Side chain preferences of a minibinder against a DUF7344 protein

A surface that mixes arginines and glutamates with a little exposed hydrocarbon is awkward to bind. Its charged groups are already comfortable in water, so a partner that covers them has to repay the lost solvation. That is the problem at this mostly helical site on a DUF7344 domain-containing protein from Natrialbaceae, faced here by a 67-residue minibinder. All structures and binding effects are computed rather than measured, and they may be mistaken.

Target sequence: MTIHTDRLTNASDRRGRRGTDLPATFVDDSIPTAAVRRLLSNERRRAVVDALLETDEPLAIHQLVARLADAEHDATAVTSLHELRQRIHVSLCRTHLPLLENHRVVDYDPENGRVTPGARLSAVGSLLEVDLDGLE

Starting binder: SNPDDIFDNILAEFYIDVEKIRRRDGHITRRALRRLARRYRRRLEANPALRQYLDQFDEAVREVARQ

The predicted pose of the binder on its target:
């Protein structure tokens, strides 16, 4: 209690931490429009962003694969669903999830097969609704 | 139809073939990887819209070689 004298003064005001701080993450909350356009140029990356925004909770990679495969299979009946799922799974794990994580749009846990909303998901989602109309 | 999506699928096929070789042989040799990569690289070169992805493909091959 008394040992918390510094805490009392600091804790109330410093819910914002030390970081007075604009934390370095404030810079990260700002993503250039050109980077967003490149990030969203691929249908599978857009679909991952949409899925995470819709559920607002962690998704297993197999849930993402099933969702993307169903959408792509309905649009074309050229490949068996099994082969399509295999391609989507490899594409997500090797290419798209690492790229989205590098831009902090998702948090990708390959060991547990989990994908979680990242710090920039909401910002990219807002641009998805508005800037896609302007992007195309 | 979009070149980004077409390249995405070609790259996925490449990774799948790498894994097939790794399962069959227990590993992939540098020679086997180069032979496989050349085959996919020719597909990219044959389509002018996909030539812009050659550097990205070459980097993906180098990453596989480092694994």
């Amino acid at each position: 209690m008394t040992i918390h004298t510094d805490r009392l003064t600091n804790a109330s005001d410093r819910r914002g931490r030390r970081g007075t701080d604009l934390p370095a993450t404030f810079v990260d909350d700002s993503i250039p429009t050109a980077a967003v356009r490149r990030l969203l140029s691929n249908e599978r990356r857009r679909a991952v962003v949409d899925a995470l925004l819709e559920t607002d909770e962690p998704l297993a990679i197999h849930q993402l694969v099933a969702r993307l495969a169903d959408a792509e299979h309905d649009a074309t009946a050229v490949t068996s669903l099994h082969e399509l799922r295999q391609r989507i799974h490899v594409s997500l794990c090797r290419t798209h999830l690492p790229l989205l994580e590098n831009h902090r749009v998702v948090d990708y846990d390959p060991e547990n097969g989990r994908v979680t909303p990242g710090a920039r998901l909401s910002a990219v989602g807002s641009l998805l609704e508005v800037d896609l109309d302007g992007l195309e | 139809s979009n070149p980004d999506d077409i390249f995405d699928n070609i790259l996925a096929e490449f990774y799948i073939d790498v894994e097939k070789i790794r399962r069959r042989d227990g590993h992939i040799t540098r020679r086997a990887l180069r032979r496989l990569a050349r085959r996919y690289r020719r597909r990219l070169e044959a389509n002018p819209a996909l030539r812009q992805y050659l550097d990205q493909f070459d980097e993906a091959v180098r990453e596989v070689a480092r694994q």

Each variant is compared with the parent sequence, the best design up to that point. Mutations are always in the binder, and target residues are identified as such.

I16N changes an isoleucine in the first helix that lies against target Gln86, Arg87 and Val90. The mutation is predicted to hurt binding badly. No reliable bound arrangement emerges, and Ile16 stays. Asparagine probably cannot replace the nonpolar surface that covers the valine and the aliphatic stems of its neighbors.

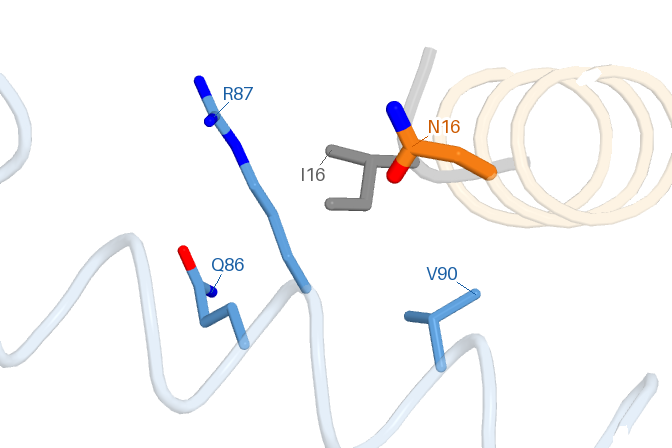
I16N beside target Gln86, Arg87 and Val90, with the old side chain gray, the new one orange and target residues blue. Here and below, any dashes link polar atoms that lie close in one sampled model; a bond that most other predictions lack is treated as absent in the text.

D4Y/N9D/Q67H replaces three hydrogen-bonding residues: Asp4 and Asn9 in the first helix reach target Ser41 and Arg44, and the C-terminal Gln67 reaches target Arg94. The predicted effect on the interaction is unfavorable. Tyr4 settles against target Asn42 and Arg45, and Asp9 forms a salt bridge with target Arg44, while His67 has no lasting partner. These reasonable-looking contacts do not explain the loss, and the variant is dropped.

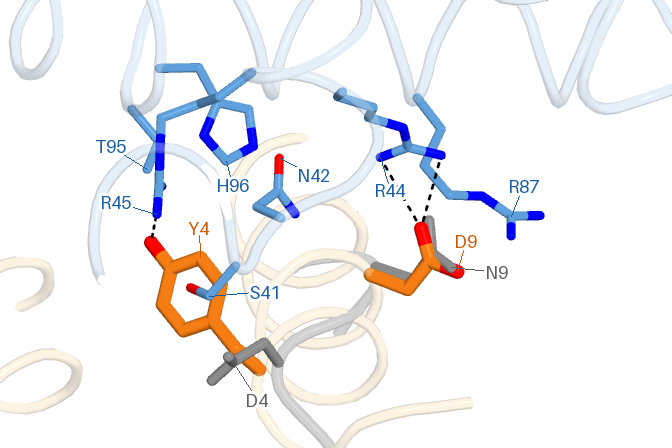
D4Y and N9D with target Ser41, Asn42, Arg44 and Arg45.

In D4S/D5L/E13Q, all in the first helix, Asp4 changes along with Asp5, which hydrogen bonds to the backbone of target Glu43 close to its carboxylate, and Glu13, which pairs with target Arg87. The modelled complex is more stable, and this becomes the parent sequence. Ser4 hydrogen bonds to target Asn42, and Leu5 rests on target Arg44 and Glu72. Gln13 only grazes target Arg87, and Glu19 loses its salt bridge to target Arg94. Trading charge repulsion for packing at position 5 may outweigh those losses, though no mutation is isolated.

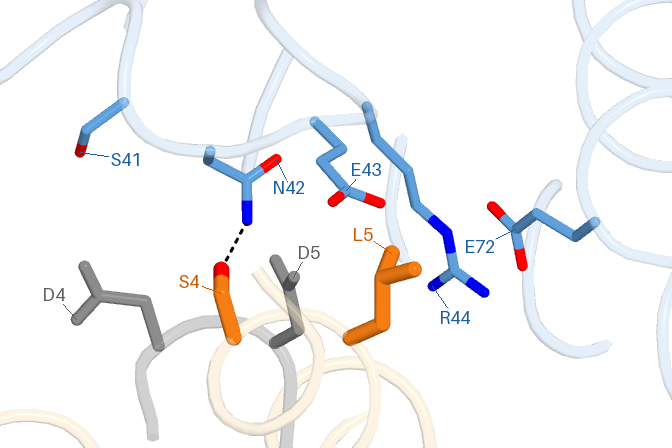
D5L and D4S with target Ser41, Asn42, Glu43, Arg44 and Glu72.

N2S/E19M/Q67E alters Asn2, which brushes target Glu43, Glu19, now without a regular partner in the first helix, and Gln67, now only skimming target Arg94. The computed affinity is severely compromised. The variant has no dependable pose and is set aside. Such light original contacts offer no explanation for so large an effect.

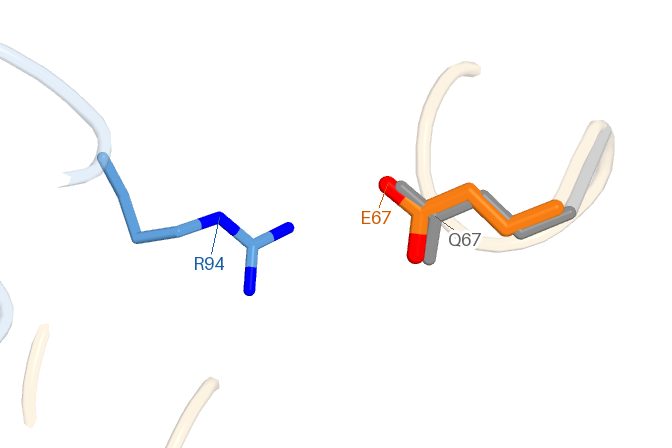
Q67E near target Arg94, with the variant laid onto the parent's pose.

N2S alone changes just the N-terminal loop residue that brushes target Glu43. It is predicted to be favorable for binding, and it is carried forward. Ser2 hydrogen bonds to that glutamate, plausibly because its short hydroxyl side chain is well placed as a donor. The serine by itself therefore does not account for the previous result.

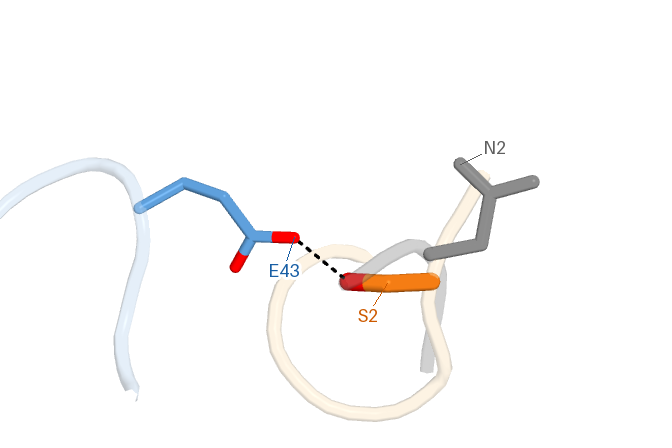
N2S beside target Glu43.

Q13D/D17N/Q67E acts on Gln13, which in this parent hydrogen bonds to target Arg87, on Asp17, a helical turn away with no partner, and on Gln67 at the fringe of target Arg94. This sequence is expected to bind more tightly and becomes the parent. Asp13 and Glu67 form salt bridges with target Arg87 and Arg94 respectively, while Asn17 stays free. Matching acids to arginines is a likely benefit, even though the binder's Arg22 now approaches target Arg94, but the credit cannot be divided. With Ser2 and Glu67 both accommodated, suspicion for the earlier loss falls on E19M.

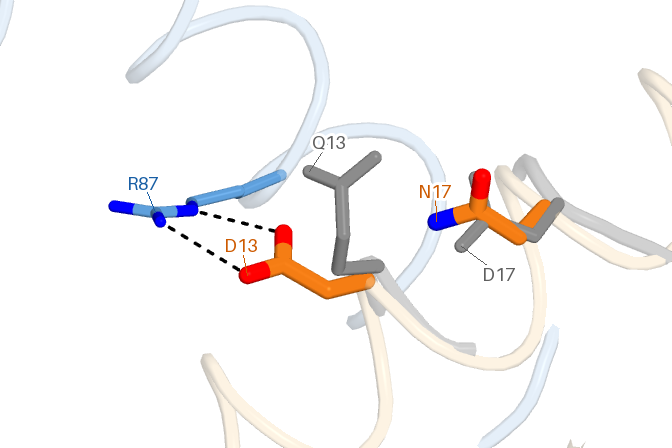
Q13D and D17N with target Arg87.

Consider Q56N, which shortens a third-helix glutamine in glancing contact with target Thr95. It makes essentially no difference to predicted binding, and Gln56 stays. Asn56 holds no persistent contact, which suggests that this peripheral touch contributes little.

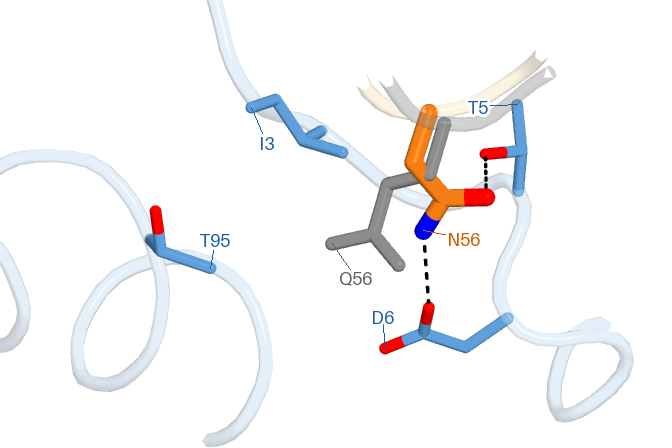
Q56N with target Ile3, Thr5, Asp6 and Thr95.

L5N/H27R/Y40F replaces the leucine lying on target Arg44, along with a loop histidine and a second-helix tyrosine that do not engage the target. For the modelled interaction, the combination is unfavorable. Asn5 turns to hydrogen bond with target Glu43, Ser2 and Ser4 lose their hydrogen bonds, and Asn9 leaves target Arg87. The disturbance clusters around position 5, making L5N the likeliest cause, although the other mutations could act through the fold.

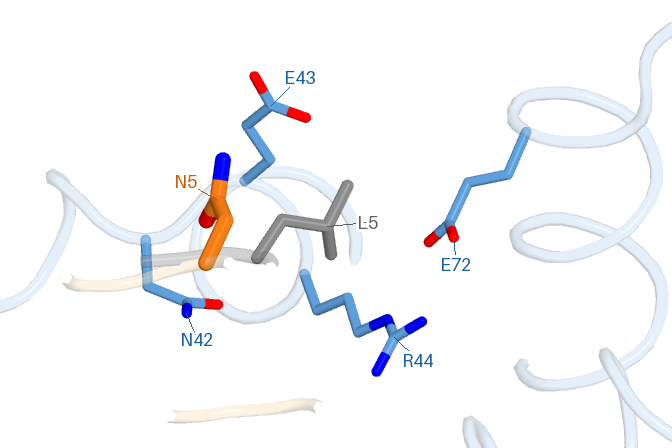
L5N among target Asn42, Glu43, Arg44 and Glu72.

D8E/Q56F/E67W lengthens Asp8, a first-helix residue that hydrogen bonds to target Asn42 and His96 and pairs with target Arg44. It also puts aromatics in place of Gln56, near target Thr95, and Glu67, paired with target Arg94. The complex is predicted to be much less stable. Glu8 keeps the same polar partners, but Ser4 loses its hydrogen bond. Phe56 hardly engages, and Trp67 lies on the arginine without balancing its charge. An extra methylene may strain the network around position 8, though the aromatics could share the blame.

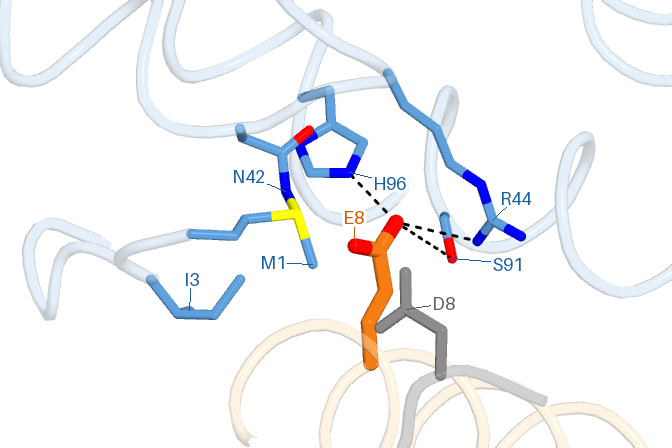
D8E with target Asn42, Arg44, Ser91 and His96.

E67D shortens the terminal acid that pairs with target Arg94. The predicted affinity is roughly conserved, and the parent keeps Glu67. Asp67 makes no sustained contact, so the direct salt bridge appears dispensable, at least while a negative side chain remains at this end.

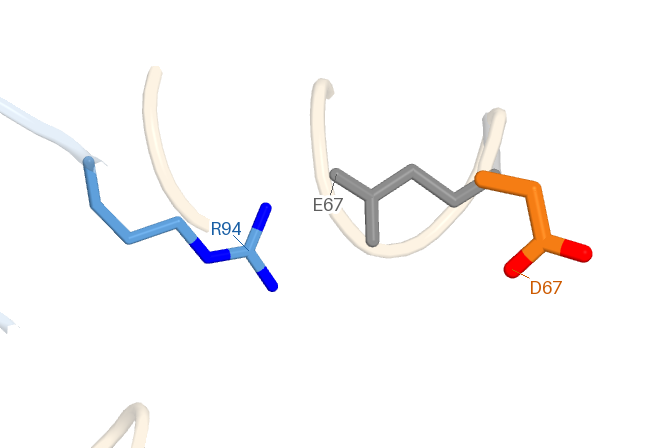
E67D near target Arg94.

L5R/D8Q/D13E changes Leu5 on target Arg44, Asp8 among target Asn42, Arg44 and His96, and Asp13 opposite target Arg87. The set is computed to be strongly unfavorable for binding. No credible complex is obtained. Neutralizing Asp8 would remove a countercharge from target Arg44 just as another arginine arrives nearby, and this variant cannot separate those effects.

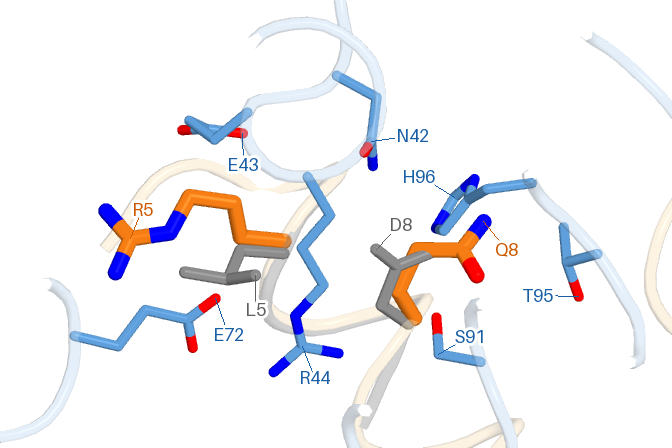
D8Q and L5R laid onto the parent's pose, near target Asn42, Glu43, Arg44, Glu72 and His96.

L5R by itself puts a positive charge where leucine leans on target Arg44. The sequence is predicted to bind about as tightly as the parent, which keeps Leu5. Arg5 forms salt bridges with target Glu43 and Glu72, apparently offsetting its closeness to target Arg44 and the loss of the Ser2 hydrogen bond. That tolerance points toward D8Q in the preceding variant.

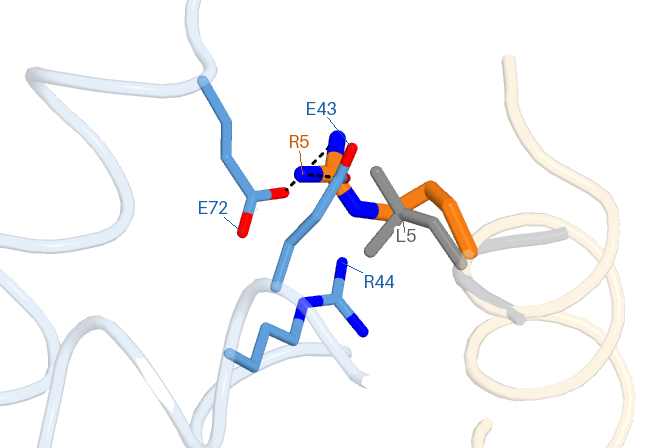
L5R with target Glu43, Arg44 and Glu72.

Take L5N/D13E/E67Q, which alters the leucine on target Arg44 and the acids paired with target Arg87 and Arg94. It is expected to hurt binding greatly. Asn5 again bonds to target Glu43 while Ser2 lets go, Glu13 preserves its salt bridge, and Gln67 scarcely reaches its arginine. A short polar residue at position 5 and a lost charge at 67 may compound each other, though the contacts do not fully explain the size of the drop.

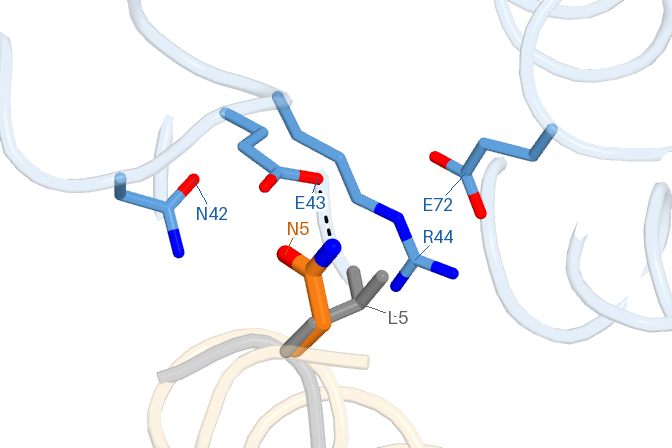
L5N beside target Asn42, Glu43, Arg44 and Glu72.

A12G/R22V/E67K removes the first-helix methyl group tucked against target Arg87 and Val90, and changes two residues near target Arg94, the like-charged Arg22 and the salt-bridged Glu67. The computed effect on the interaction is unfavorable. Gly12 retains only a trace of contact with target Val90, and neither Val22 nor Lys67 finds a partner. Glycine probably costs both packing and helix stability, and the charge reversal may cancel any relief from removing Arg22.

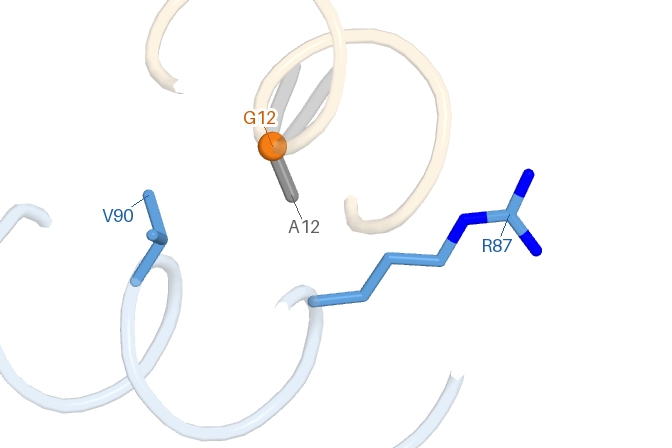
A12G facing target Arg87 and Val90.

D13A/Y15Q/E67L removes the acids paired with target Arg87 and Arg94, together with Tyr15, whose ring extends from the first helix across target Val90 and Arg94. Following these mutations, the modelled complex is less stable. The binder adopts a different pose, with Ala13 against target Leu127 and Gln15 hydrogen bonded to target Arg37, while Leu67 is unengaged. The original residues presumably help hold the helix in place together.

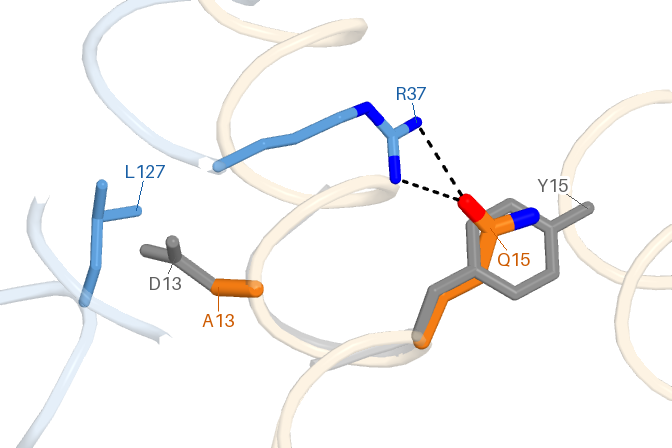
Y15Q and D13A with target Arg37 and Leu127, the parent binder laid onto the new pose.

D8S/I16K/E67M changes Asp8, bonded to target Asn42, Arg44 and His96, Ile16, seated on target Gln86, Arg87 and Val90, and Glu67, paired with target Arg94. The predicted affinity is heavily compromised, and the binder cannot be placed with confidence. Losing two acids and bringing a lysine to an arginine-rich surface likely spoils both electrostatics and packing.

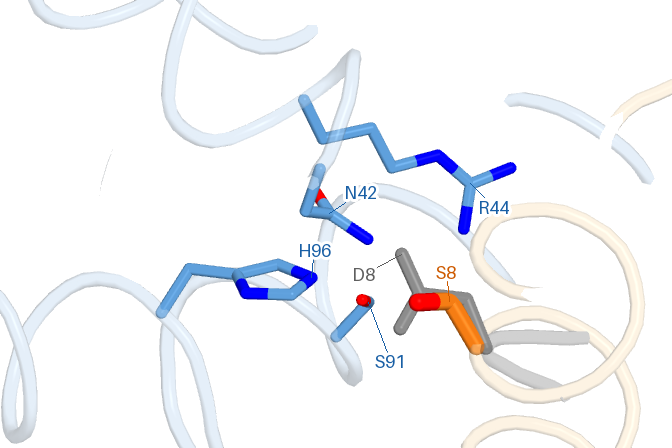
D8S laid onto the parent's pose, with target Asn42, Arg44, Ser91 and His96.

D13E/N17H/K20R lengthens the acid paired with target Arg87 and changes two first-helix residues without regular target contacts. The combination is about neutral for predicted binding and is not adopted. Glu13 keeps the salt bridge and lies along the arginine, while His17 and Arg20 remain free. Either acid seems to serve here, making D13E an unlikely culprit in the earlier combinations.

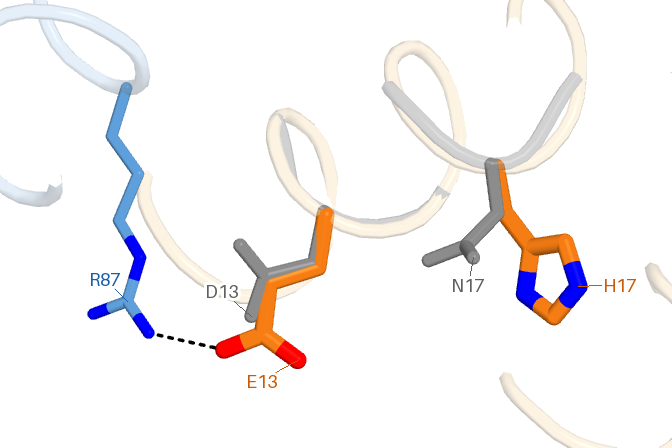
D13E and N17H with target Arg87.

L11N/Y15E/E67Y replaces Leu11, a first-helix residue that just reaches target Thr95, Tyr15 on target Val90 and Arg94, and Glu67 on that same arginine. This sequence is predicted to bind far more loosely, with no trustworthy pose. Loss of the ring at position 15 is a plausible cause, and asparagine at position 11 may also weaken the binder's fold.

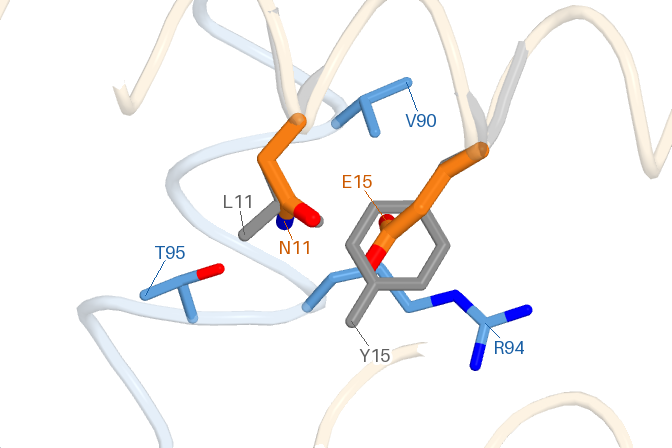
Y15E and L11N laid onto the parent's pose, near target Val90, Arg94 and Thr95.

Now take Y15D, which changes only the tyrosine covering target Val90 and Arg94. It hurts predicted binding severely. The pose shifts, with Asp15 still touching both residues and even forming a salt bridge to the arginine, while the binder's Arg22 moves clear of that like charge. Better charge pairing apparently cannot replace a broad aromatic face, and aspartate is also a poor helix former.

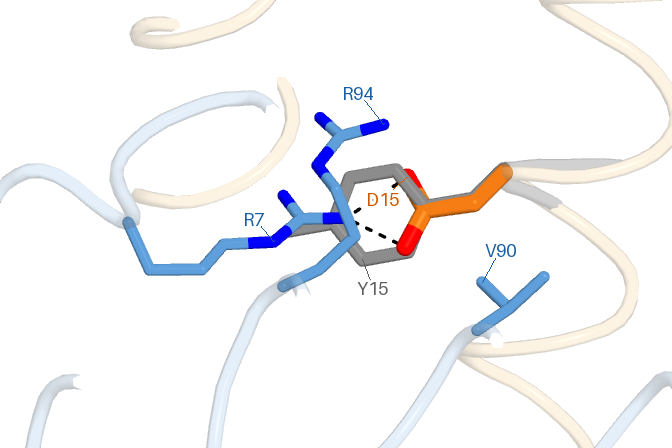
Y15D with target Arg7, Val90 and Arg94, the parent binder laid onto the new pose.

The best design overall combines D4S/D5L/E13Q, N2S and Q13D/D17N/Q67E, so position 13 ends as aspartate. It has a confidently modelled interface and is predicted to bind far better than the starting binder.

Final binder: SSPSLIFDNILADFYINVEKIRRRDGHITRRALRRLARRYRRRLEANPALRQYLDQFDEAVREVARE

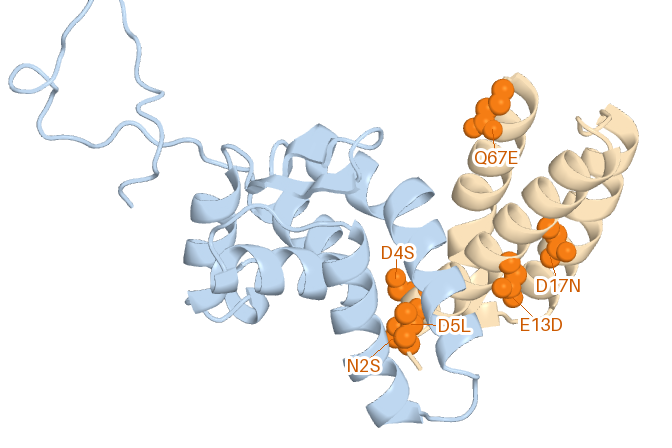
The whole final complex, with the target pale blue, the binder pale orange and the side chains that differ from the start as orange spheres.

The predictions favor an interface carried by the binder's first helix. Its nonpolar center is a small Ala12, an aromatic Tyr15 and a branched Ile16, which together cover target Val90 and the flanking Gln86, Arg87 and Arg94. Single mutations support positions 15 and 16 directly, while the case for Ala12 rests on a combination. The polar anchor appears to be Asp8, a short acid among target Asn42, Arg44 and His96, with Asn9 beside it. Every variant that replaces Asp8 fares much worse, although each carries other mutations too.

Around that center, the models favor serine at position 2 for target Glu43, and the best design adds Ser4 for target Asn42. Position 5 accepts leucine or arginine, position 13 takes either acid opposite target Arg87, and an acid suits position 67 near target Arg94 even without a fixed salt bridge. Positions 17, 20 and 56 tolerate modest changes. The predictions argue against small polar or charged replacements at 15 and 16 and, less directly, against altering Asp8 or placing asparagine at 5, glycine at 12 or methionine at 19. On this highly charged site, they favor charge pairing that leaves the central packing intact.